# Mutating a minibinder against a glyoxalase

The starting design is an 83-residue minibinder that lays its second and third helices against a glyoxalase from Alphaproteobacteria.

Target: MQFDHIGVVVKTLRRGRDLLGPPLRIRAWTREWEDPVNKVHVQFGHDASGVCYELIAPLGEESPVALALKQKSRILNHVAYLVEDLAAERERLRDAHCLPIAEPNPAVAYGGRPIQFFMSPLSLIIELIEAPGHKHQILPEG

Starting binder: MTKEEALEVLKKLKEETKGTNMYPAVKMTEEFVADPKNSKEDKIGHLRTLIKVLRSGPLTPKTTEGIALLQEYIKALEEEIAQ

In silico complex, binder last:
């Protein structure tokens, strides 16, 4: 597994950039992604230490993150890892009492590669992304 | 609460959650509890995580009742382990 990002739920991507960027010194971001399958807008940026943050905004009222915003819960939403074999890692997480939150879905930000979210016993949400070697393309500041 | 009663609770939760993000967790937990090879301790672990999944989404009267019943089964398993 390779660490990919920390997911942060925001009302809009613009608000996320404006409010998360300055305190974490995130100066540049990827393009915005619209993901109708997962019902989110996403965008990625790196802090000064190279830690990747994913901004996640709801796409529609049926978005899985809309409840998190309404309740102001799980705003620091999940950690995500790149894996080579999603099925194998899912079985390993099952043995650690982690349960899938949804079926695997393609994710536009990872070239349509499958992602899957899991609830851990500590209530930490873990995302697995079957896109080994993926690198986020940060755009020039501007 | 017996294993058979808990499996009926999980079956009803599976029907209630079909088409939602909670469904895979309920389905996997039902299969896990049904498998006699899995220890009581591991069943408790899965059931506790399932309750967290159910609470992470919209709560309905049926999922609220299901959570309470699953908590009763966890207690039954804990008592069996303590004996």
């Amino acid at each position: 597994m390779q660490f990919d990002h920390i997911g942060v739920v925001v009302k809009t991507l613009r608000r996320g950039r404006d409010l998360l960027g300055p305190p974490l010194r995130i100066r540049a971001w990827t393009r915005e992604w619209e993901d109708p399958v997962n019902k989110v807008h996403v965008q990625f940026g790196h802090d000064a230490s190279g830690v990747c943050y994913e901004l996640i905004a709801p796409l529609g009222e049926e978005s899985p993150v809309a409840l998190a915003l309404k309740q102001k819960s799980r705003i620091l939403n999940h950690v995500a890892y790149l894996v080579e074999d999603l099925a194998a890692e899912r079985e390993r997480l099952r043995d650690a009492h982690c349960l899938p939150i949804a079926e695997p879905n393609p994710a536009v930000a990872y070239g349509g590669r499958p992602i899957q979210f899991f609830m851990s016993p500590l209530s930490l949400i873990i995302e697995l992304i079957e896109a080994p070697g993926h690198k986020h393309q940060i755009l020039p500041e501007g | 609460m017996t294993k058979e009663e808990a499996l009926e609770v999980l079956k009803k939760l599976k029907e209630e959650t079909k088409g939602t993000n909670m469904y895979p967790a309920v389905k996997m937990t039902e299969e896990f509890v049904a498998d006699p090879k899995n220890s009581k301790e591991d069943k408790i672990g899965h059931l506790r995580t399932l309750i967290k999944v159910l609470r992470s989404g919209p709560l309905t009267p049926k999922t609220t009742e299901g959570i309470a019943l699953l908590q009763e089964y966890i207690k039954a398993l804990e008592e069996e382990i303590a004996q």

The structures and binding effects here are a model's plausible guesses, not measurements.

The binder's A25, M28, H46, T49 and L50 surround L99, in a target loop. N21 and P24 lie along the target's P100 to E103, F32 meets R94, D42 meets H97, and K52 and V53 reach the M119 strand. Residues numbered above 60 here are the target's, and all others are the binder's. Each trial mutates the running best, initially this design.

## Trial 1

Is P24N/D42H predicted to give a better, worse or equivalent binder? A much worse one. In helix 2, N24 trades proline's packing on the target's P100, A102 and E103 for a hydrogen bond to E103. H42 still bonds to H97, so the lost packing is the likelier cause.

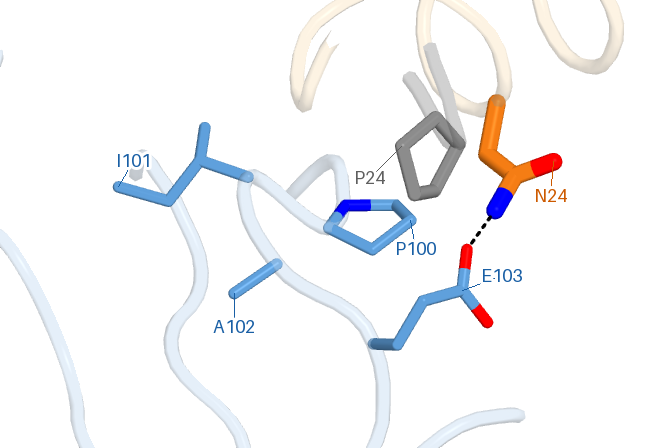
P24N beside P100 to E103, with the old side chain gray, the new one orange and target residues blue. Each close-up shows one of several predicted models, with close polar atoms joined by dashes; only those that persist from model to model count as bonds in the text.

## Trial 2

With T49H/L50R, would the modelled complex be more or less stable? Much less stable, with no reliable placement of the binder. Both original helix 3 residues touch the target's L99, where extra bulk and charge probably fit poorly.

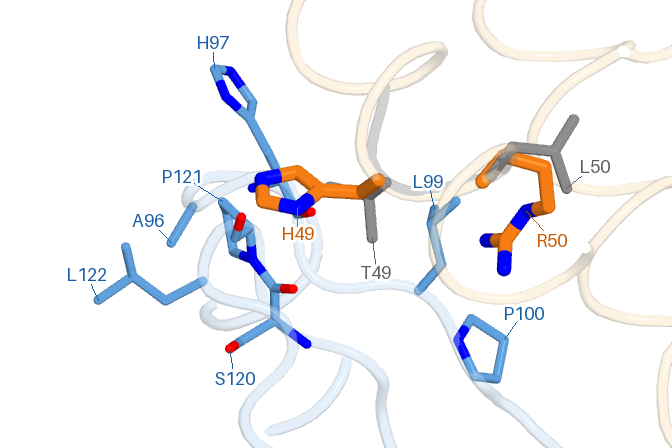
T49H/L50R overlaid on the earlier pose, near H97, L99 and P121.

## Trial 3

Would E41R/T49S be a predicted gain or loss for binding? A large loss. Neither residue at 41 holds a target contact. S49 keeps the hydrogen bond to H97's backbone but loses M119, suggesting that threonine's methyl group matters.

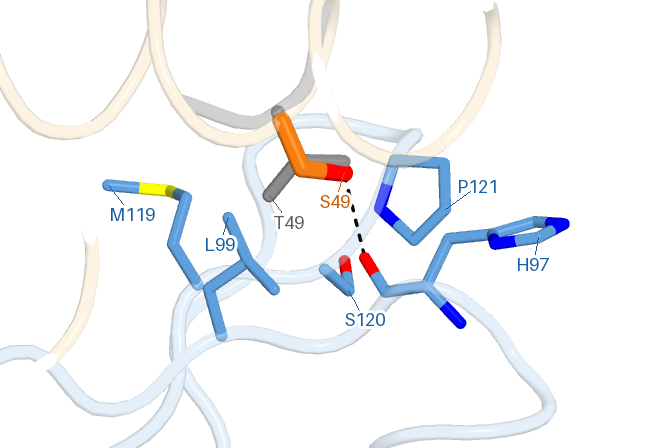
T49S near H97, L99 and M119.

## Trial 4

Does T29S/K52F reduce predicted binding? Yes, it does. Position 29 only grazes L99 either way. F52 retains lysine's packing on M119, P121 and S123, but cannot donate its hydrogen bond to P121's backbone, a plausible cost.

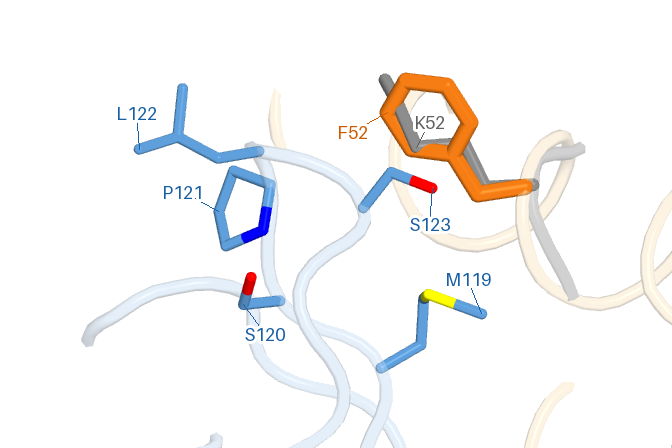
K52F beside M119, P121 and S123.

## Trial 5

Could T29G/L50I weaken the modelled interaction? Yes, it likely does. I50 still touches L99, but G29 and M28 lose it, and H46 loses its hydrogen bond to R94's backbone. Glycine may loosen helix 2, or isoleucine's branching may disturb the packing.

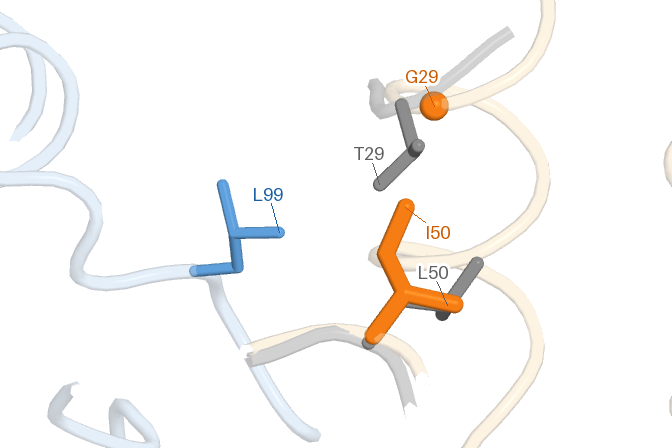
L50I and T29G around L99.

## Trial 6

Should A25E/P58E make a better, worse or equivalent binder? The prediction is far worse, without a dependable binding position. A25 rests on L99 and forms a backbone hydrogen bond with P100, probably leaving little room for glutamate. P58, in a loop, only brushes L67.

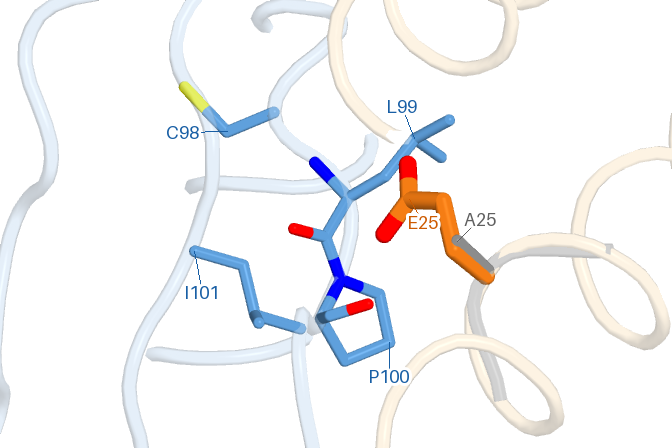
A25E overlaid on the earlier pose, near L99 and P100.

## Trial 7

If M22Q/P24D went in, would the predicted complex be more or less stable? Much less stable. D24 gives up proline's packing and puts negative charge near the target's E103, probably repelling it. Q22 loses a faint I101 contact, and N21 leaves I101 and A102.

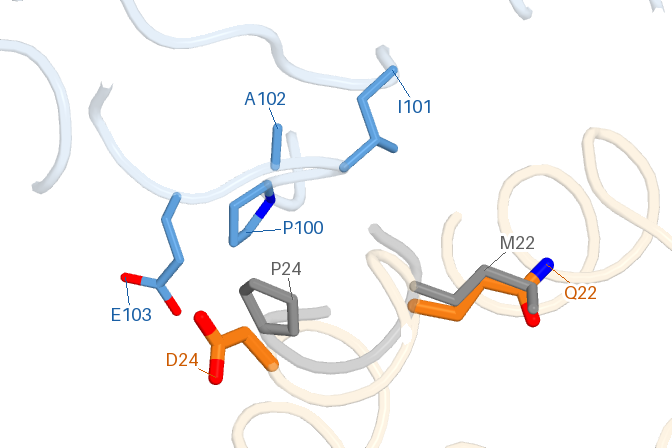
P24D and M22Q beside P100 to E103.

## Trial 8

Would G45E/H46A be a gain or a loss in the model? A large loss. E45 adds packing on H97, but H46's contacts with R94, H97 and L99 shrink to a light touch on L99. Removing this central ring probably leaves a gap.

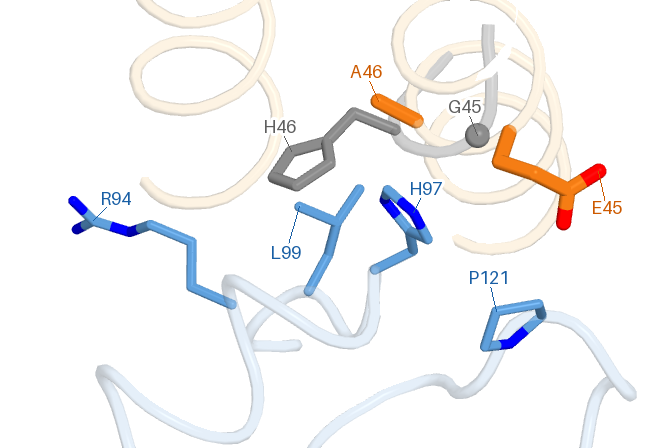
H46A and G45E near R94, H97 and L99.

## Trial 9

Does M22A/D42L reduce computed binding? No, binding holds. A22 gives up little, and L42 packs on H97 in place of aspartate's hydrogen bond, suggesting that either kind of contact serves. Gains and losses elsewhere may also offset each other. The starting design remains the running best.

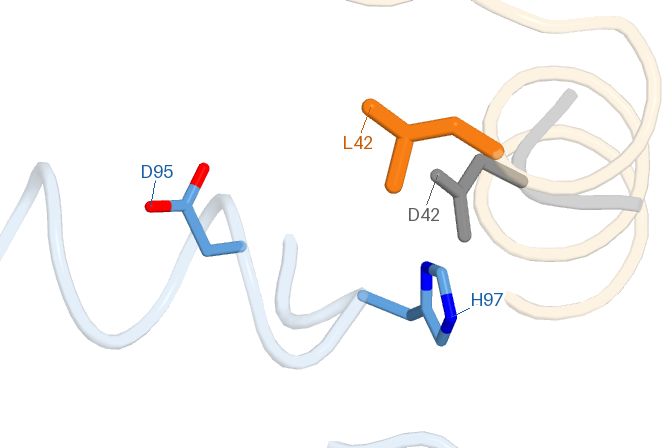
D42L near D95 and H97.

## Trial 10

Could A25R/K52R weaken the predicted interaction? Yes, severely, and no convincing complex emerges. R52 keeps lysine's charge, so the likelier problem is a long arginine where A25 fits close against the target's L99 and P100.

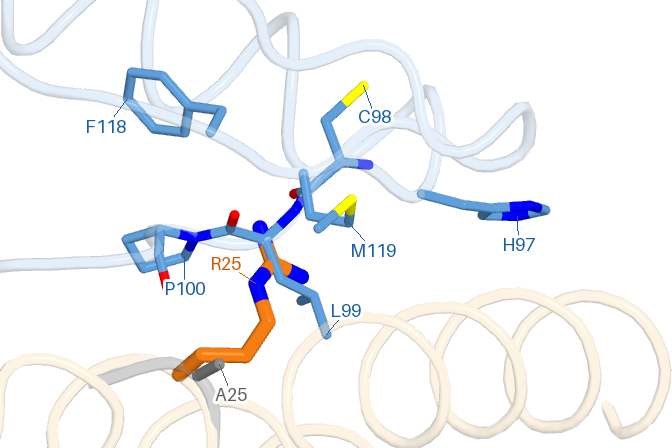
A25R overlaid on the earlier pose, near L99, P100 and M119.

## Trial 11

Is A25V/K52G expected to bind better, worse or equally well? Far worse, with the binder's position uncertain. Valine may crowd L99 and P100, while glycine removes the side chain that reaches P121. Either could be responsible.

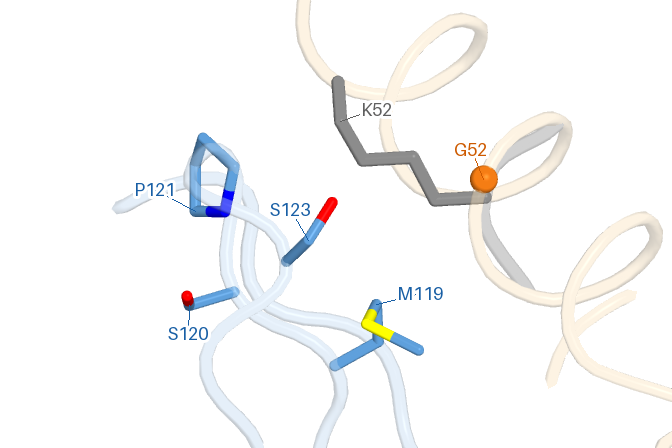
K52G overlaid on the earlier pose, near M119, P121 and S123.

## Trial 12

With N21P/F32Y, would the modelled complex be more or less stable? More stable. P21 loses I101 but keeps A102 and forms a backbone hydrogen bond with it, perhaps because proline stiffens the binder's loop. Y32 packs on R94 as phenylalanine does, while H46 loses its bond to R94's backbone. Both mutations enter the running best.

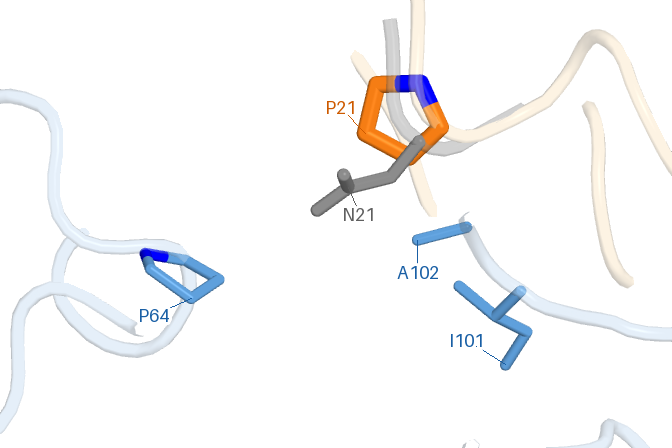
N21P beside I101 and A102.

## Trial 13

Would M28E/L59M be a predicted gain or loss for binding? A gain. E28 gives up L99 but still packs on R94 and P100, and adds a salt bridge with R94. That charge pairing is the likely benefit, since loop position 59 has no lasting target contact before or after. Both mutations are carried forward.

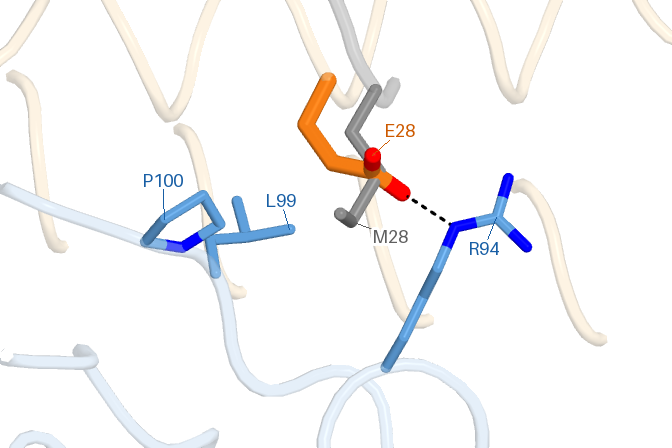
M28E near R94, L99 and P100.

## Trial 14

Does A25V/D42G reduce predicted binding? Yes, greatly, and the binder finds no clear seat. Glycine removes the side chain that meets H97. However, this repeats the outcome of the earlier replacements of A25, pointing to crowding against L99 and P100.

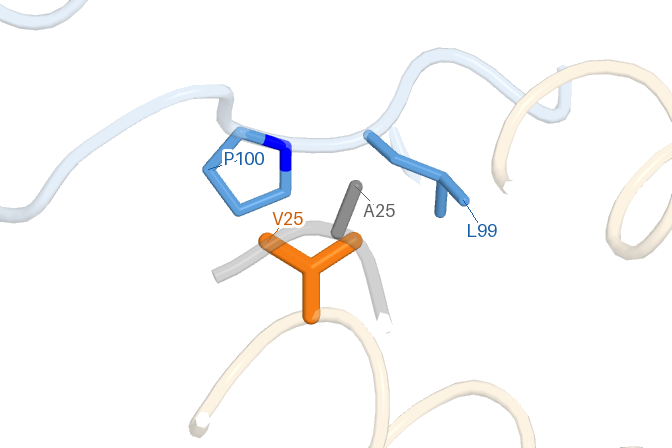
A25V beside L99 and P100.

## Trial 15

Could L50F/S56D weaken the modelled interaction? Yes, it likely does. In helix 3, D56 turns serine's faint contacts into packing on R74 and M119 and a salt bridge with R74, while F50 still meets L99. The contacts do not explain the loss, though phenylalanine may be too bulky.

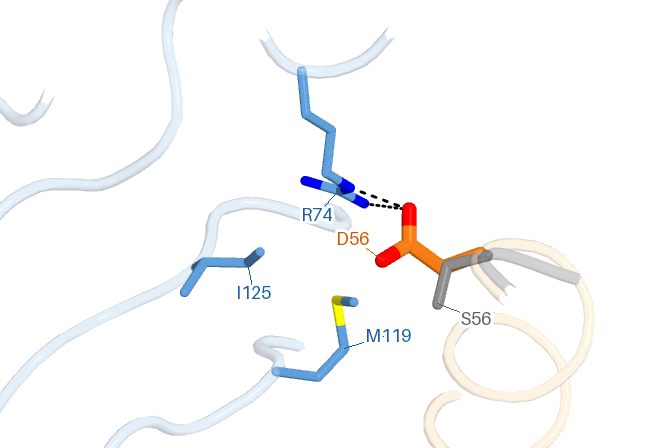
S56D near R74, M119 and I125.

## Trial 16

Should T29K/L50K make a better, worse or equivalent binder? The prediction is far worse, with no trustworthy arrangement of the chains. Both positions face the target's hydrophobic L99, where burying lysines is probably costly, and nearby R94 may repel them.

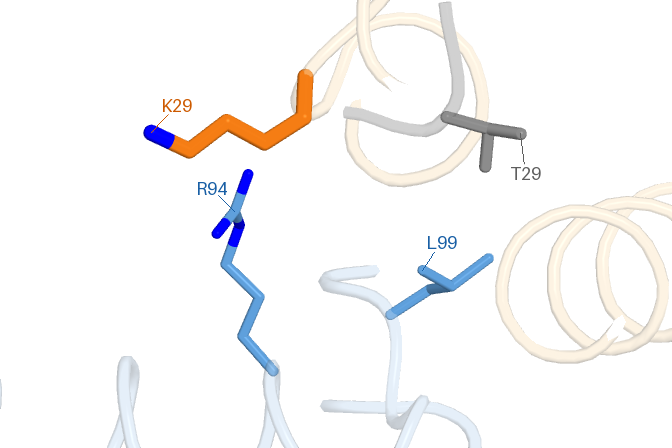
T29K overlaid on the earlier pose, near R94 and L99.

## Trial 17

If Y32F/K52M went in, would the predicted complex be more or less stable? Less stable. F32 still packs on R94, and M52 on P121 and S123, but the hydrogen bond to P121's backbone disappears. As with K52F, losing the amine plausibly matters, although tyrosine's hydroxyl could too.

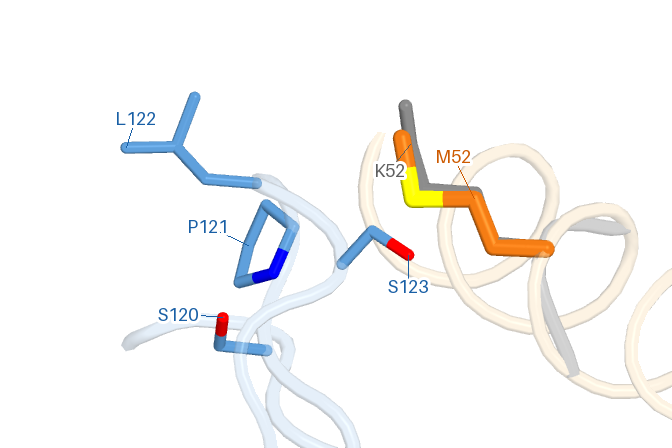
K52M beside P121 and S123.

## Trial 18

Would T29L/D42G be a gain or a loss in the model? A loss. L29 adds packing on L99, but G42 nearly loses H97, and E28 trades packing on R94 for L99. The complex persists with D42G, which further implicates A25V in trial 14.

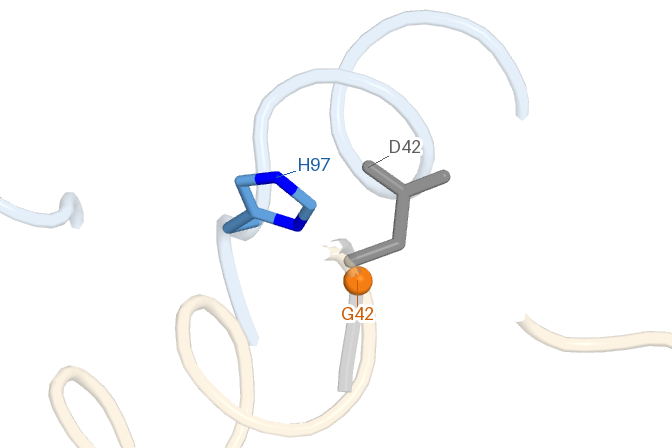
D42G beside H97.

## The overall best design

The design from trial 13, carrying N21P/M28E/F32Y/L59M, is predicted to bind far better than the start, and its modelled interface is confident.

Final binder: MTKEEALEVLKKLKEETKGTPMYPAVKETEEYVADPKNSKEDKIGHLRTLIKVLRSGPMTPKTTEGIALLQEYIKALEEEIAQ

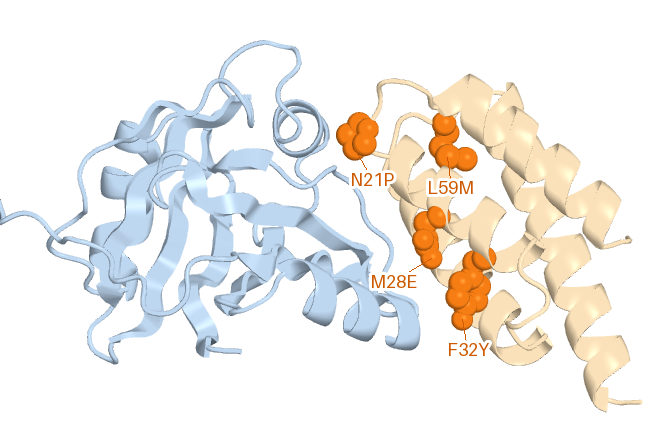
The final complex, with the target pale blue, the binder pale orange and the mutated side chains as orange spheres.

## What this target wants

Because mutations come in pairs, preferences at single positions are inferences. The predictions favor a close, largely nonpolar fit around the target's L99 and P100, with proline at binder position 24, a small alanine at 25 and leucine at 50. Histidine at 46 and threonine at 49 combine packing with hydrogen bonds to H97, and V53 covers I101 and M119.

Around that center, they favor glutamate at 28 and tyrosine at 32 against R94, proline at 21 near A102, and lysine at 52 bonding to P121's backbone. Position 42 appears to need a side chain that reaches H97, whether aspartate or leucine.

The predictions argue against enlarging A25, trimming H46 or T49, replacing K52, putting positive charge against L99 or putting negative charge beside E103. An added contact, even a salt bridge, does not guarantee stronger predicted binding.